Mutational analysis of a minibinder against a MerR family zinc regulator

The target is a MerR family Zn(II)-responsive transcriptional regulator of zntA from Sphingomonadaceae. Its binding site is a largely helical surface in the N-terminal half of the chain.

Target sequence: MTRFKIGELAQAANVPRDTIRYYERTGLLSPPERTSSGYRLYDQSDVDRMRFIRAAQSLDFTLAETKSLLELKASDHAKASDILAVTLAKLDQAKLKVERLGHIREILQKLADACPQDAATDACPILDFLSNGDFVELGSKEQKTSKMERTTTLTTRRELT

The starting binder has 63 residues and presents two helices and their connecting loop.

Starting sequence: PPLSKAEQIEALKEEQSRRLDEIYGGEPPDYSKMSGEEKAEFERQLSAAQREFYAALDEILAQ

This is the structural model for those sequences.
């Protein structure tokens, strides 16, 4: 069994040593065995776990979600459907982010199209929109559309609070 | 002159170490002394830092 000190694990995983320490503290890595001198020792399973954590992060799983996946992976009774449930929850979050970005893109497009480029800034629909405090919010398409329609003139001259 | 991939990776690791120090002040936290809310916030910040680090690392490696 090949053993690694913390610096060798960090090099193999392409991270600073501090990442290894934080992962141990958060429970993403198991407590390592120690030498008689107190140095941490890691093995191939720690390298494999670092690869798992990186792959999960590449799909935007949080560390908490990654811990849940690792727990399910280690469970004798978990099924692929349990992993699928975690994955579908992440997929729903990704869909909402795409929808929110789509709303932002639509609003920015409308504001850009409405810009009277030679007008003074007090007649600027972009500044009027921002001054009204309207915000694009995840999952609030109906409310945002209604607010945008109410303020489509964008001629209100209120100070931003 | 442009930095090599190895130099870029080392600079990225140094930046990440500084960022991790700012999240908690230099030592990994003692979870037994933290509230659930403090744990969640620390884990959220650590997760964001690690995602950004790996995204930047992937860009360097793809050059």
């Amino acid at each position: 069994m090949t053993r690694f000190k913390i610096g060798e694990l960090a090099q193999a995983a392409n991270v600073p040593r501090d990442t290894i320490r934080y992962y141990e503290r958060t429970g993403l890595l198991s407590p390592p065995e120690r030498t008689s001198s107190g140095y941490r020792l890691y093995d191939q399973s720690d390298v494999d776990r670092m690869r798992f954590i990186r792959a999960a992060q590449s799909l935007d799983f949080t560390l908490a979600e990654t811990k849940s996946l690792l727990e399910l992976k280690a469970s004798d009774h978990a099924k692929a459907s349990d992993i699928l449930a975690v994955t579908l929850a992440k997929l729903d979050q990704a869909k909402l982010k795409v929808e929110r970005l789509g709303h932002i893109r639509e609003i920015l497009q409308k504001l850009a199209d409405a810009c009277p480029q030679d007008a003074a800034t007090d007649a600027c629909p972009i500044l009027d929109f921002l001054s009204n405090g309207d915000f694009v919010e995840l999952g609030s398409k109906e409310q945002k559309t209604s607010k945008m329609e109410r303020t489509t003139t964008l001629t209100t001259r209120r100070e931003l609070t | 002159p442009p930095l090599s991939k190895a130099e870029q990776i080392e600079a990225l690791k140094e930046e990440q170490s500084r960022r991790l120090d700012e999240i908690y002040g230099g030592e990994p936290p003692d979870y037994s002394k933290m509230s659930g809310e403090e744990k969640a916030e620390f884990e959220r910040q650590l997760s964001a830092a690690q995602r950004e680090f790996y995204a930047a690392l992937d860009e360097i490696l793809a050059q």

All structures and binding effects are model predictions, and experiments might show otherwise. Each round mutates the working design, the best binder so far, and is judged against it.

Round 1. Y54F and L61E lie in binder helix 2, where Tyr54 rests on target Val15, Arg54 and Gln57 and Leu61 has no stable partner. The pair is predicted to strengthen binding and is carried forward. Phe54 keeps the same packing without a hydroxyl, while Glu61 forms a hydrogen bond to target Asn14 and a salt bridge to target Arg54. The added charge pairing is a plausible cause, although neither mutation is tested alone.

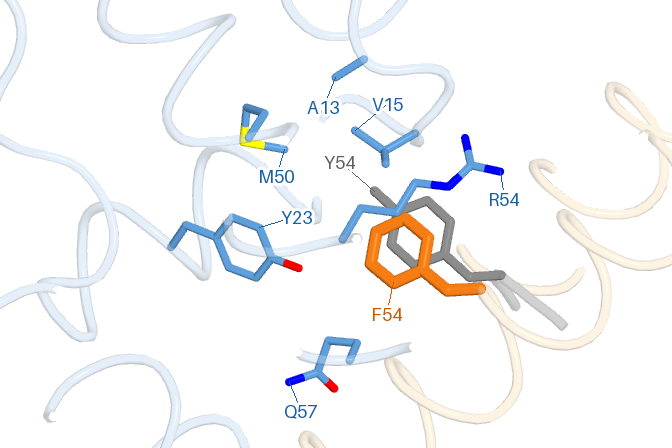
Y54F near target Val15, Arg54 and Gln57, with the old side chain gray, the new one orange and target residues blue. The close-ups each come from a single predicted structure, whose polar contacts are dashed; the description keeps to bonds found in a majority of the models.

Round 2. K13M replaces a helix 1 lysine lying against target Asn14, Val15 and Pro16, and P28I a loop proline touching target Arg21 and Arg25. The predicted verdict is a large loss, and both are dropped. No reliable binding mode emerges. Methionine retains lysine's reach but not its charged tip, which may matter beside this partly polar patch.

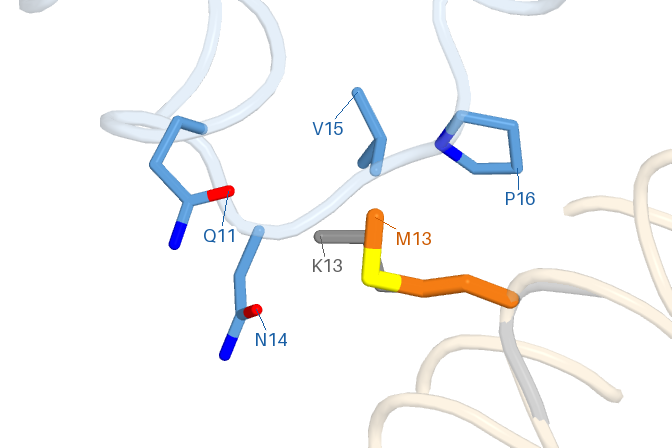
K13M beside target Gln11, Asn14, Val15 and Pro16.

Round 3. E10L alters a helix 1 glutamate without lasting target contact, while K13M again replaces the lysine on target residues 14–16. The computed outcome is a large loss of binding, with no dependable placement, so the working design stands. K13M is common to both setbacks, which casts suspicion on it without isolating it.

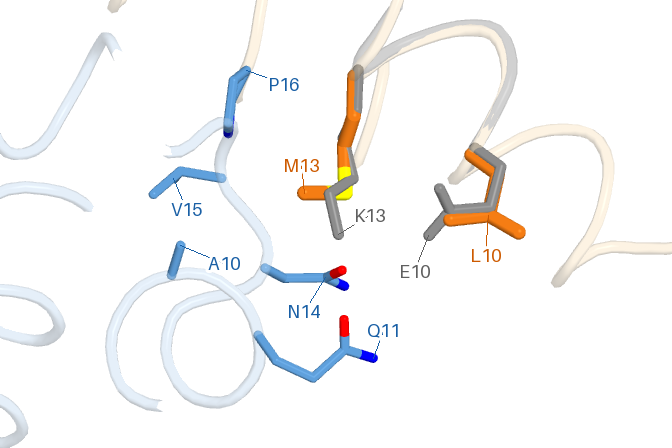
K13M and E10L near target Ala10, Gln11 and Asn14.

Round 4. In helix 2, Q50I replaces a glutamine that packs against and hydrogen-bonds to target Tyr23, and E61Y the glutamate bound to target Asn14 and Arg54. These mutations weaken predicted binding and are discarded. The binder relocates, placing Ile50 on target Ile107 and Phe129 and Tyr61 on target Lys95 and Leu96. Removing two polar anchors probably makes the original site less favorable.

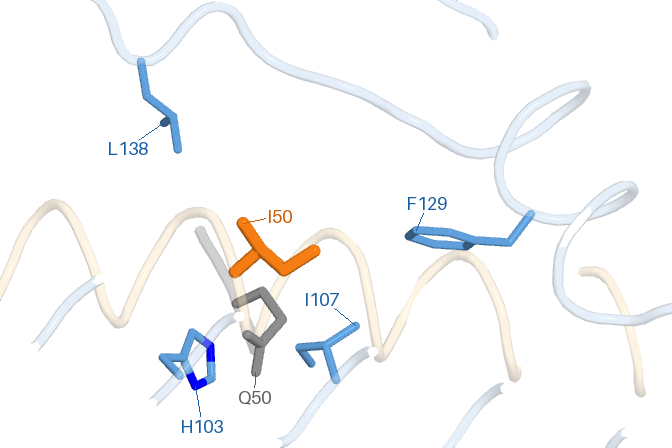
Q50I with target His103, Ile107, Phe129 and Leu138.

Round 5. L46I and F53W change helix 2 residues that cover target Tyr22 and Leu63, and target Val15 and Pro16, respectively. The modelled verdict is a heavy loss, and neither is kept. The binder cannot be placed with confidence. Both positions remain hydrophobic, so shape may be responsible: isoleucine branches nearer the backbone, and tryptophan needs more room.

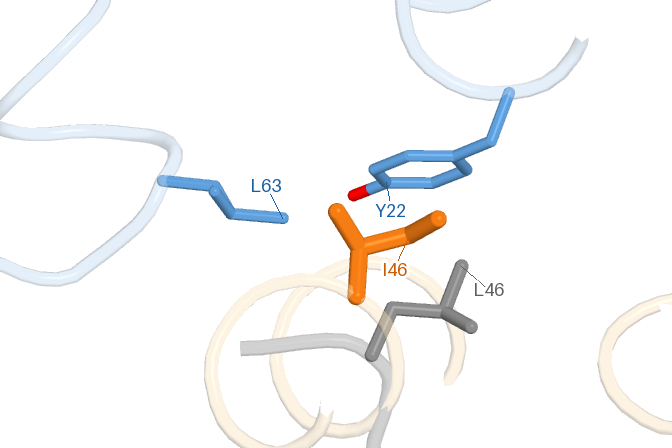
L46I beside target Tyr22 and Leu63.

Round 6. E10D shortens the noncontacting helix 1 glutamate, and F54H replaces the ring resting on target Val15, Arg54 and Gln57. The outcome is a large predicted loss of binding, and the pair is set aside. No convincing complex forms. The smaller, more polar histidine may fill this spot less well than phenylalanine or tyrosine, though Asp10 could also destabilize its helix.

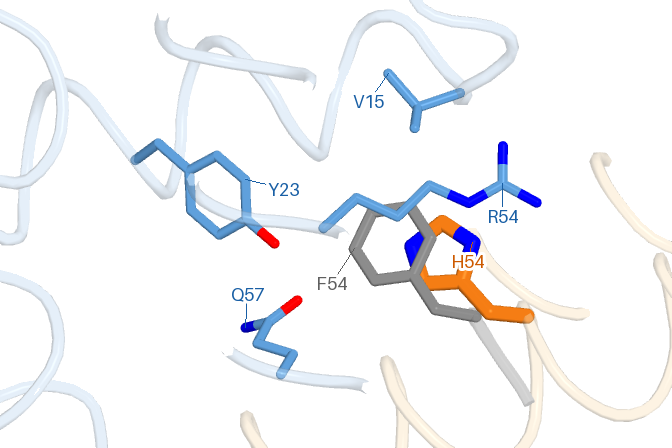
F54H among target Val15, Tyr23, Arg54 and Gln57.

Round 7. P28A trims the loop residue touching target Arg21 and Arg25, while D58P replaces a helix 2 aspartate salt-bridged to target Arg54. Together they sharply weaken predicted binding and are rejected. The binding mode is unresolved. Proline removes the charge and cannot donate a helical backbone hydrogen bond, making it the likelier liability.

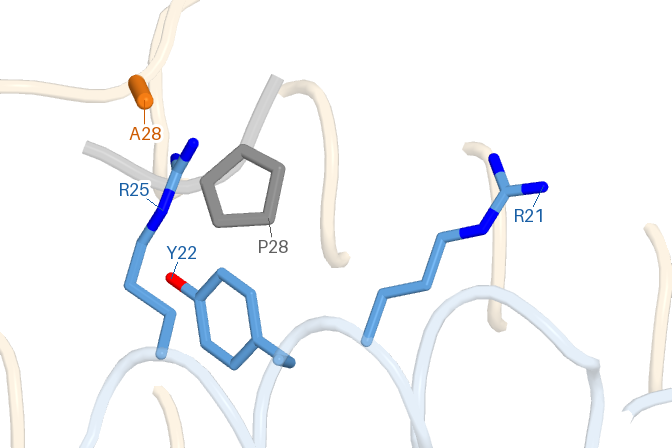
P28A beside target Arg21, Tyr22 and Arg25.

Round 8. E10S in helix 1 and E43I in helix 2 replace glutamates with no persistent target contact in the working design. The predicted verdict is neutral, and the working design is unchanged. Ser10 remains unengaged, but the binder adopts another pose, with Ile43 against target Asp128 and Phe129. The result therefore says little about isoleucine at the original site.

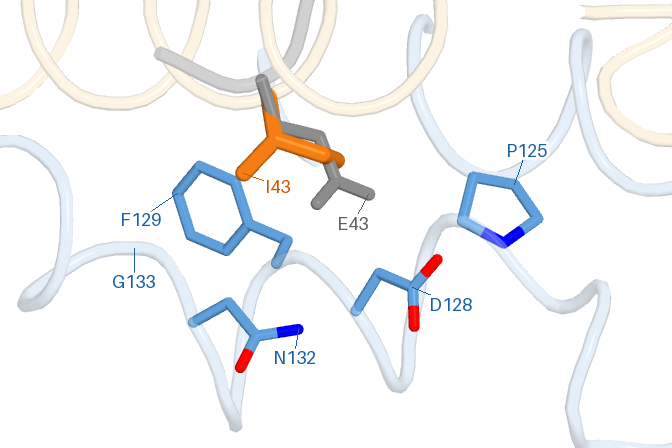
E43I with target Pro125, Asp128 and Phe129.

Round 9. Y24W enlarges a helix 1 tyrosine lacking a regular partner, and P28I again replaces the proline on target Arg21 and Arg25. R51M replaces a helix 2 arginine that touches target Gln57 and forms a salt bridge with target Asp60. The computed outcome is a gain in binding, and all three are adopted. Trp24 packs against and hydrogen-bonds to target Tyr22, which Ile28 also reaches while retaining both arginine contacts. Met51 lies along target Asp60, Phe61 and Thr62 and makes a backbone hydrogen bond with target Gln57. Broader packing apparently outweighs the lost salt bridge. Ile28 is tolerated here, further implicating K13M in round 2.

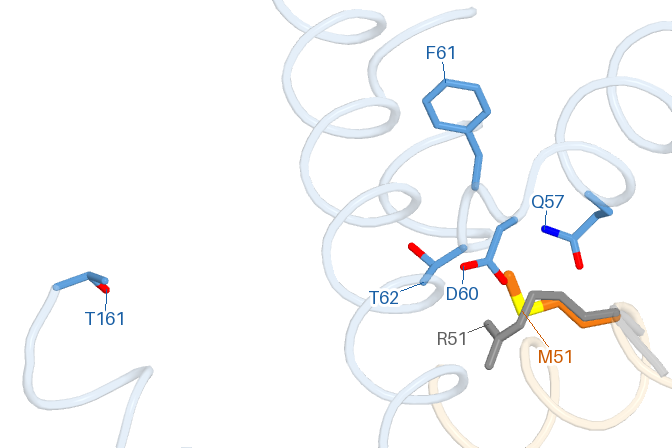
R51M beside target Gln57, Asp60, Phe61 and Thr62.

Round 10. In helix 2, F53H replaces the ring on target Asn14 and Val15, and D58S the aspartate paired with target Arg54. The combination strengthens predicted binding and enters the working design. His53 hydrogen-bonds to the backbone of target Asn14, and Ser58 to target Arg54. Binder Ile9 also reaches target Asn14, and binder Lys13 gains a hydrogen bond to target Gln11, although Met51 loses its backbone bond. A polar ring may suit the exposed backbone, while binder Glu61 still offers the arginine a countercharge.

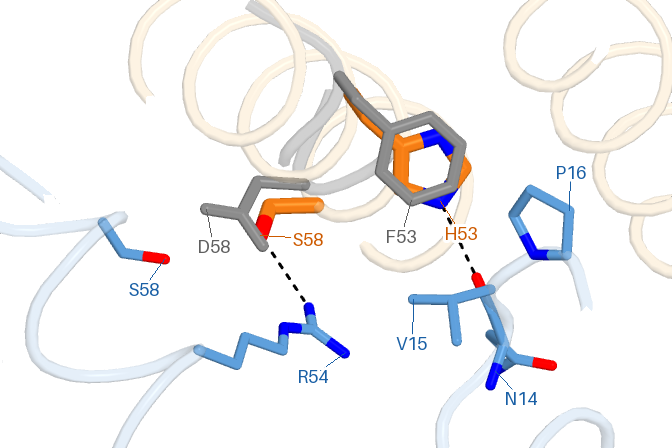
F53H and D58S near target Asn14, Val15 and Arg54.

Round 11. K13V replaces the lysine on target Gln11 and residues 14–16, D30E lengthens a loop residue grazing target Arg25, and E43Q neutralizes a glutamate now paired with target Lys67. The predicted verdict is a large loss, and none is retained. No trustworthy pose is found. Valine cannot make the lysine's hydrogen bond and glutamine cannot form a salt bridge, so either could contribute.

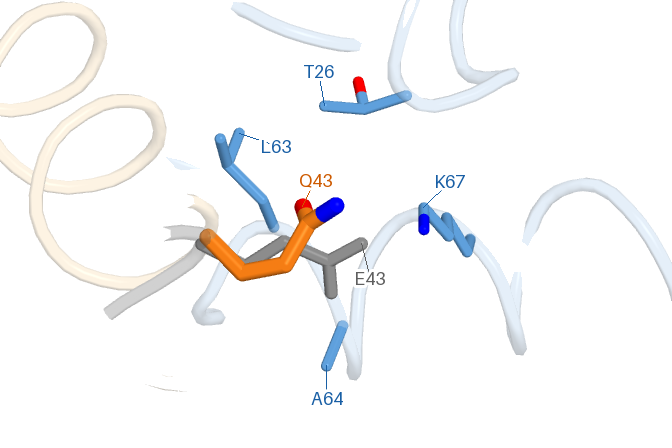
E43Q near target Leu63, Ala64 and Lys67.

Round 12. Y31L replaces a loop tyrosine lying on target Arg25 and Thr26, and E43D shortens the partner of target Lys67. The outcome is a predicted gain in binding, and both are carried forward. Leu31 keeps only the Thr26 contact, while Asp43 packs on target Ala64 and hydrogen-bonds to its backbone. Binder Trp24 reaches target Asp18, as binder Leu20 and Phe42 lose packing. The shorter carboxylate may be better placed for a backbone amide, but these mixed changes do not fully explain the gain.

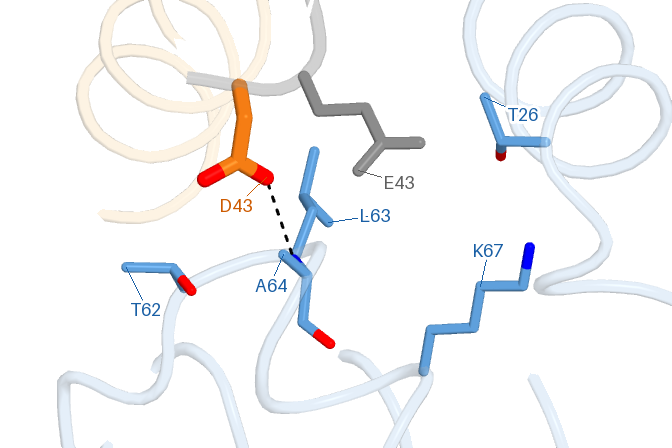
E43D near target Thr62, Leu63, Ala64 and Lys67.

Round 13. In helix 2, D43L replaces the aspartate bound to the backbone of target Ala64, and E61D shortens the glutamate paired with target Arg54. They greatly weaken modelled binding and are abandoned. The binder has no well-defined position. Leucine's side chain cannot hydrogen-bond, and aspartate may fall short of the arginine, potentially loosening both ends of the helix.

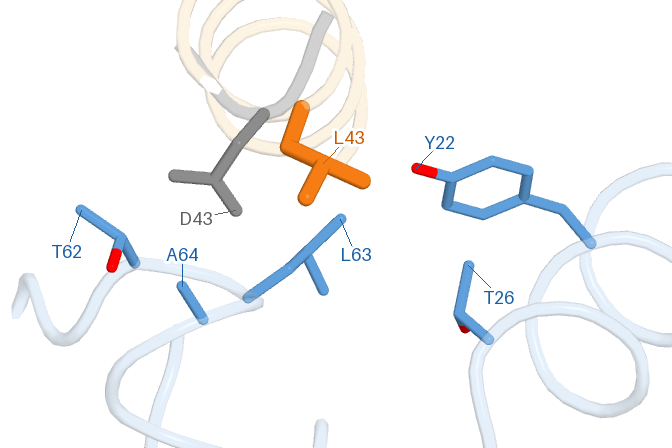
D43L beside target Thr62, Leu63 and Ala64.

Round 14. Three mutations fall in helix 2: L46E at the leucine on target Tyr22, L57M at the leucine on target Asn14 and Arg54, and E61R at the salt bridge to that arginine. The computed verdict is a large loss, and the working design stays. No credible arrangement results. Arg61 would face a like charge and Glu46 would put a charge in a nonpolar contact, so the effect of Met57 cannot be judged.

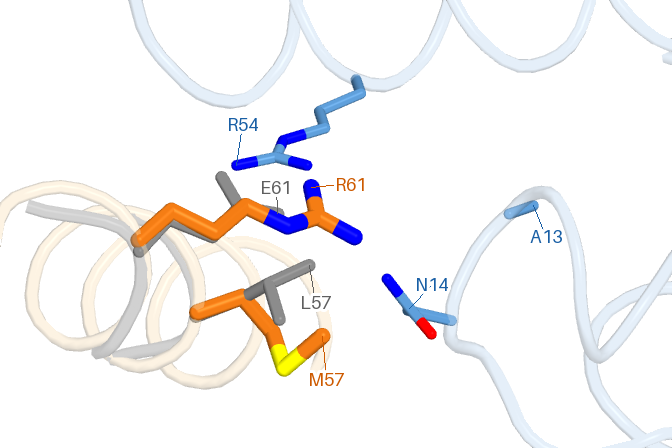
E61R and L57M near target Ala13, Asn14 and Arg54.

Round 15. P29Y replaces a loop proline whose backbone hydrogen-bonds to target Arg25, and L57F enlarges the leucine against target Asn14 and Arg54. The predicted outcome is a severe loss of binding, and both are dropped. The complex is too uncertain to assign contacts. Losing proline may loosen the loop, and phenylalanine may fit less well than leucine.

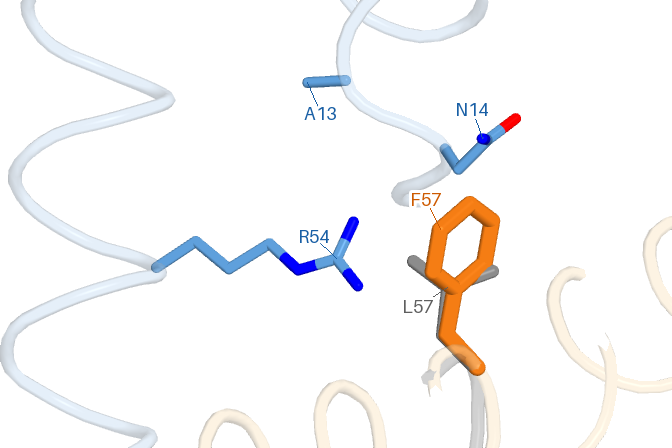
L57F beside target Ala13, Asn14 and Arg54.

Round 16. K13T shortens the lysine contacting target Gln11, Asn14 and Val15, while L57F again replaces the leucine on target Asn14 and Arg54. The pair markedly weakens predicted binding and is not adopted. Phe57 keeps both partners, but Thr13 touches only target Pro16. Binder Leu20 gains Pro16 too, while binder Leu31, Asp43 and Gln50 each lose an interaction. Lost reach at position 13 is a plausible cause, though the ring may also shift the helix.

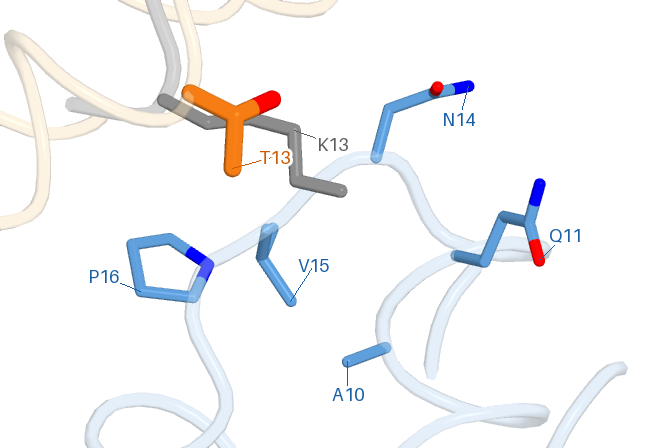
K13T near target Gln11, Asn14, Val15 and Pro16.

The best design overall comes from round 12 and carries Y24W, P28I, Y31L, E43D, R51M, F53H, Y54F, D58S and L61E. It is predicted to bind far better than the starting design, with a confidently modelled interface.

Final sequence: PPLSKAEQIEALKEEQSRRLDEIWGGEIPDLSKMSGEEKAEFDRQLSAAQMEHFAALSEIEAQ

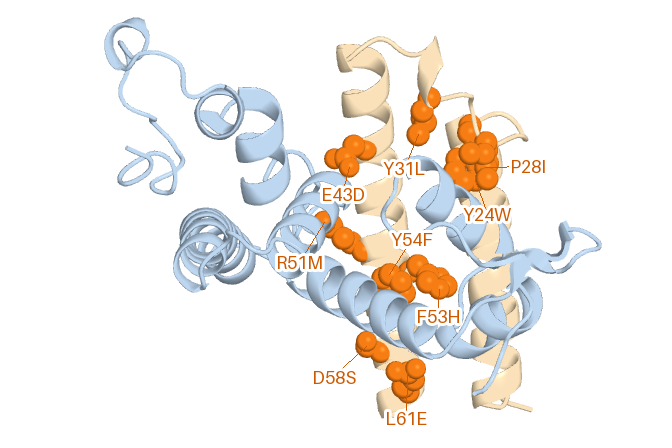
The final complex, with the target pale blue, the binder pale orange and side chains that differ from the start as orange spheres.

The predictions favor fitted packing bordered by polar anchors, although every preference is inferred from combined mutations. Around target Arg54, they favor a hydrophobic ring at binder position 54, leucine at 57, a small hydrogen-bonding residue at 58 and a full-length glutamate at 61. Near target Gln11 and Asn14, they favor the long, charged binder Lys13 and the polar ring of His53. Target Tyr22 and its neighbors suit the bulky hydrophobic side chains of binder Trp24, Ile28 and Leu46, with Pro29 and Leu31 holding the loop against target Arg25 and Thr26. Binder Gln50 supplies a hydrogen bond to target Thr19, Met51 offers flexible packing on target Gln57 and Asp60, and Asp43 and Ser47 engage the backbone of target Ala64 and Leu63.

The predictions argue against replacing binder Lys13 or Glu61, exchanging polar anchors for hydrophobic residues at 43 or 50, and placing proline within helix 2. Charge at 46, a larger ring at 53, histidine at 54 and phenylalanine at 57 likewise appear only in variants with much weaker predicted binding.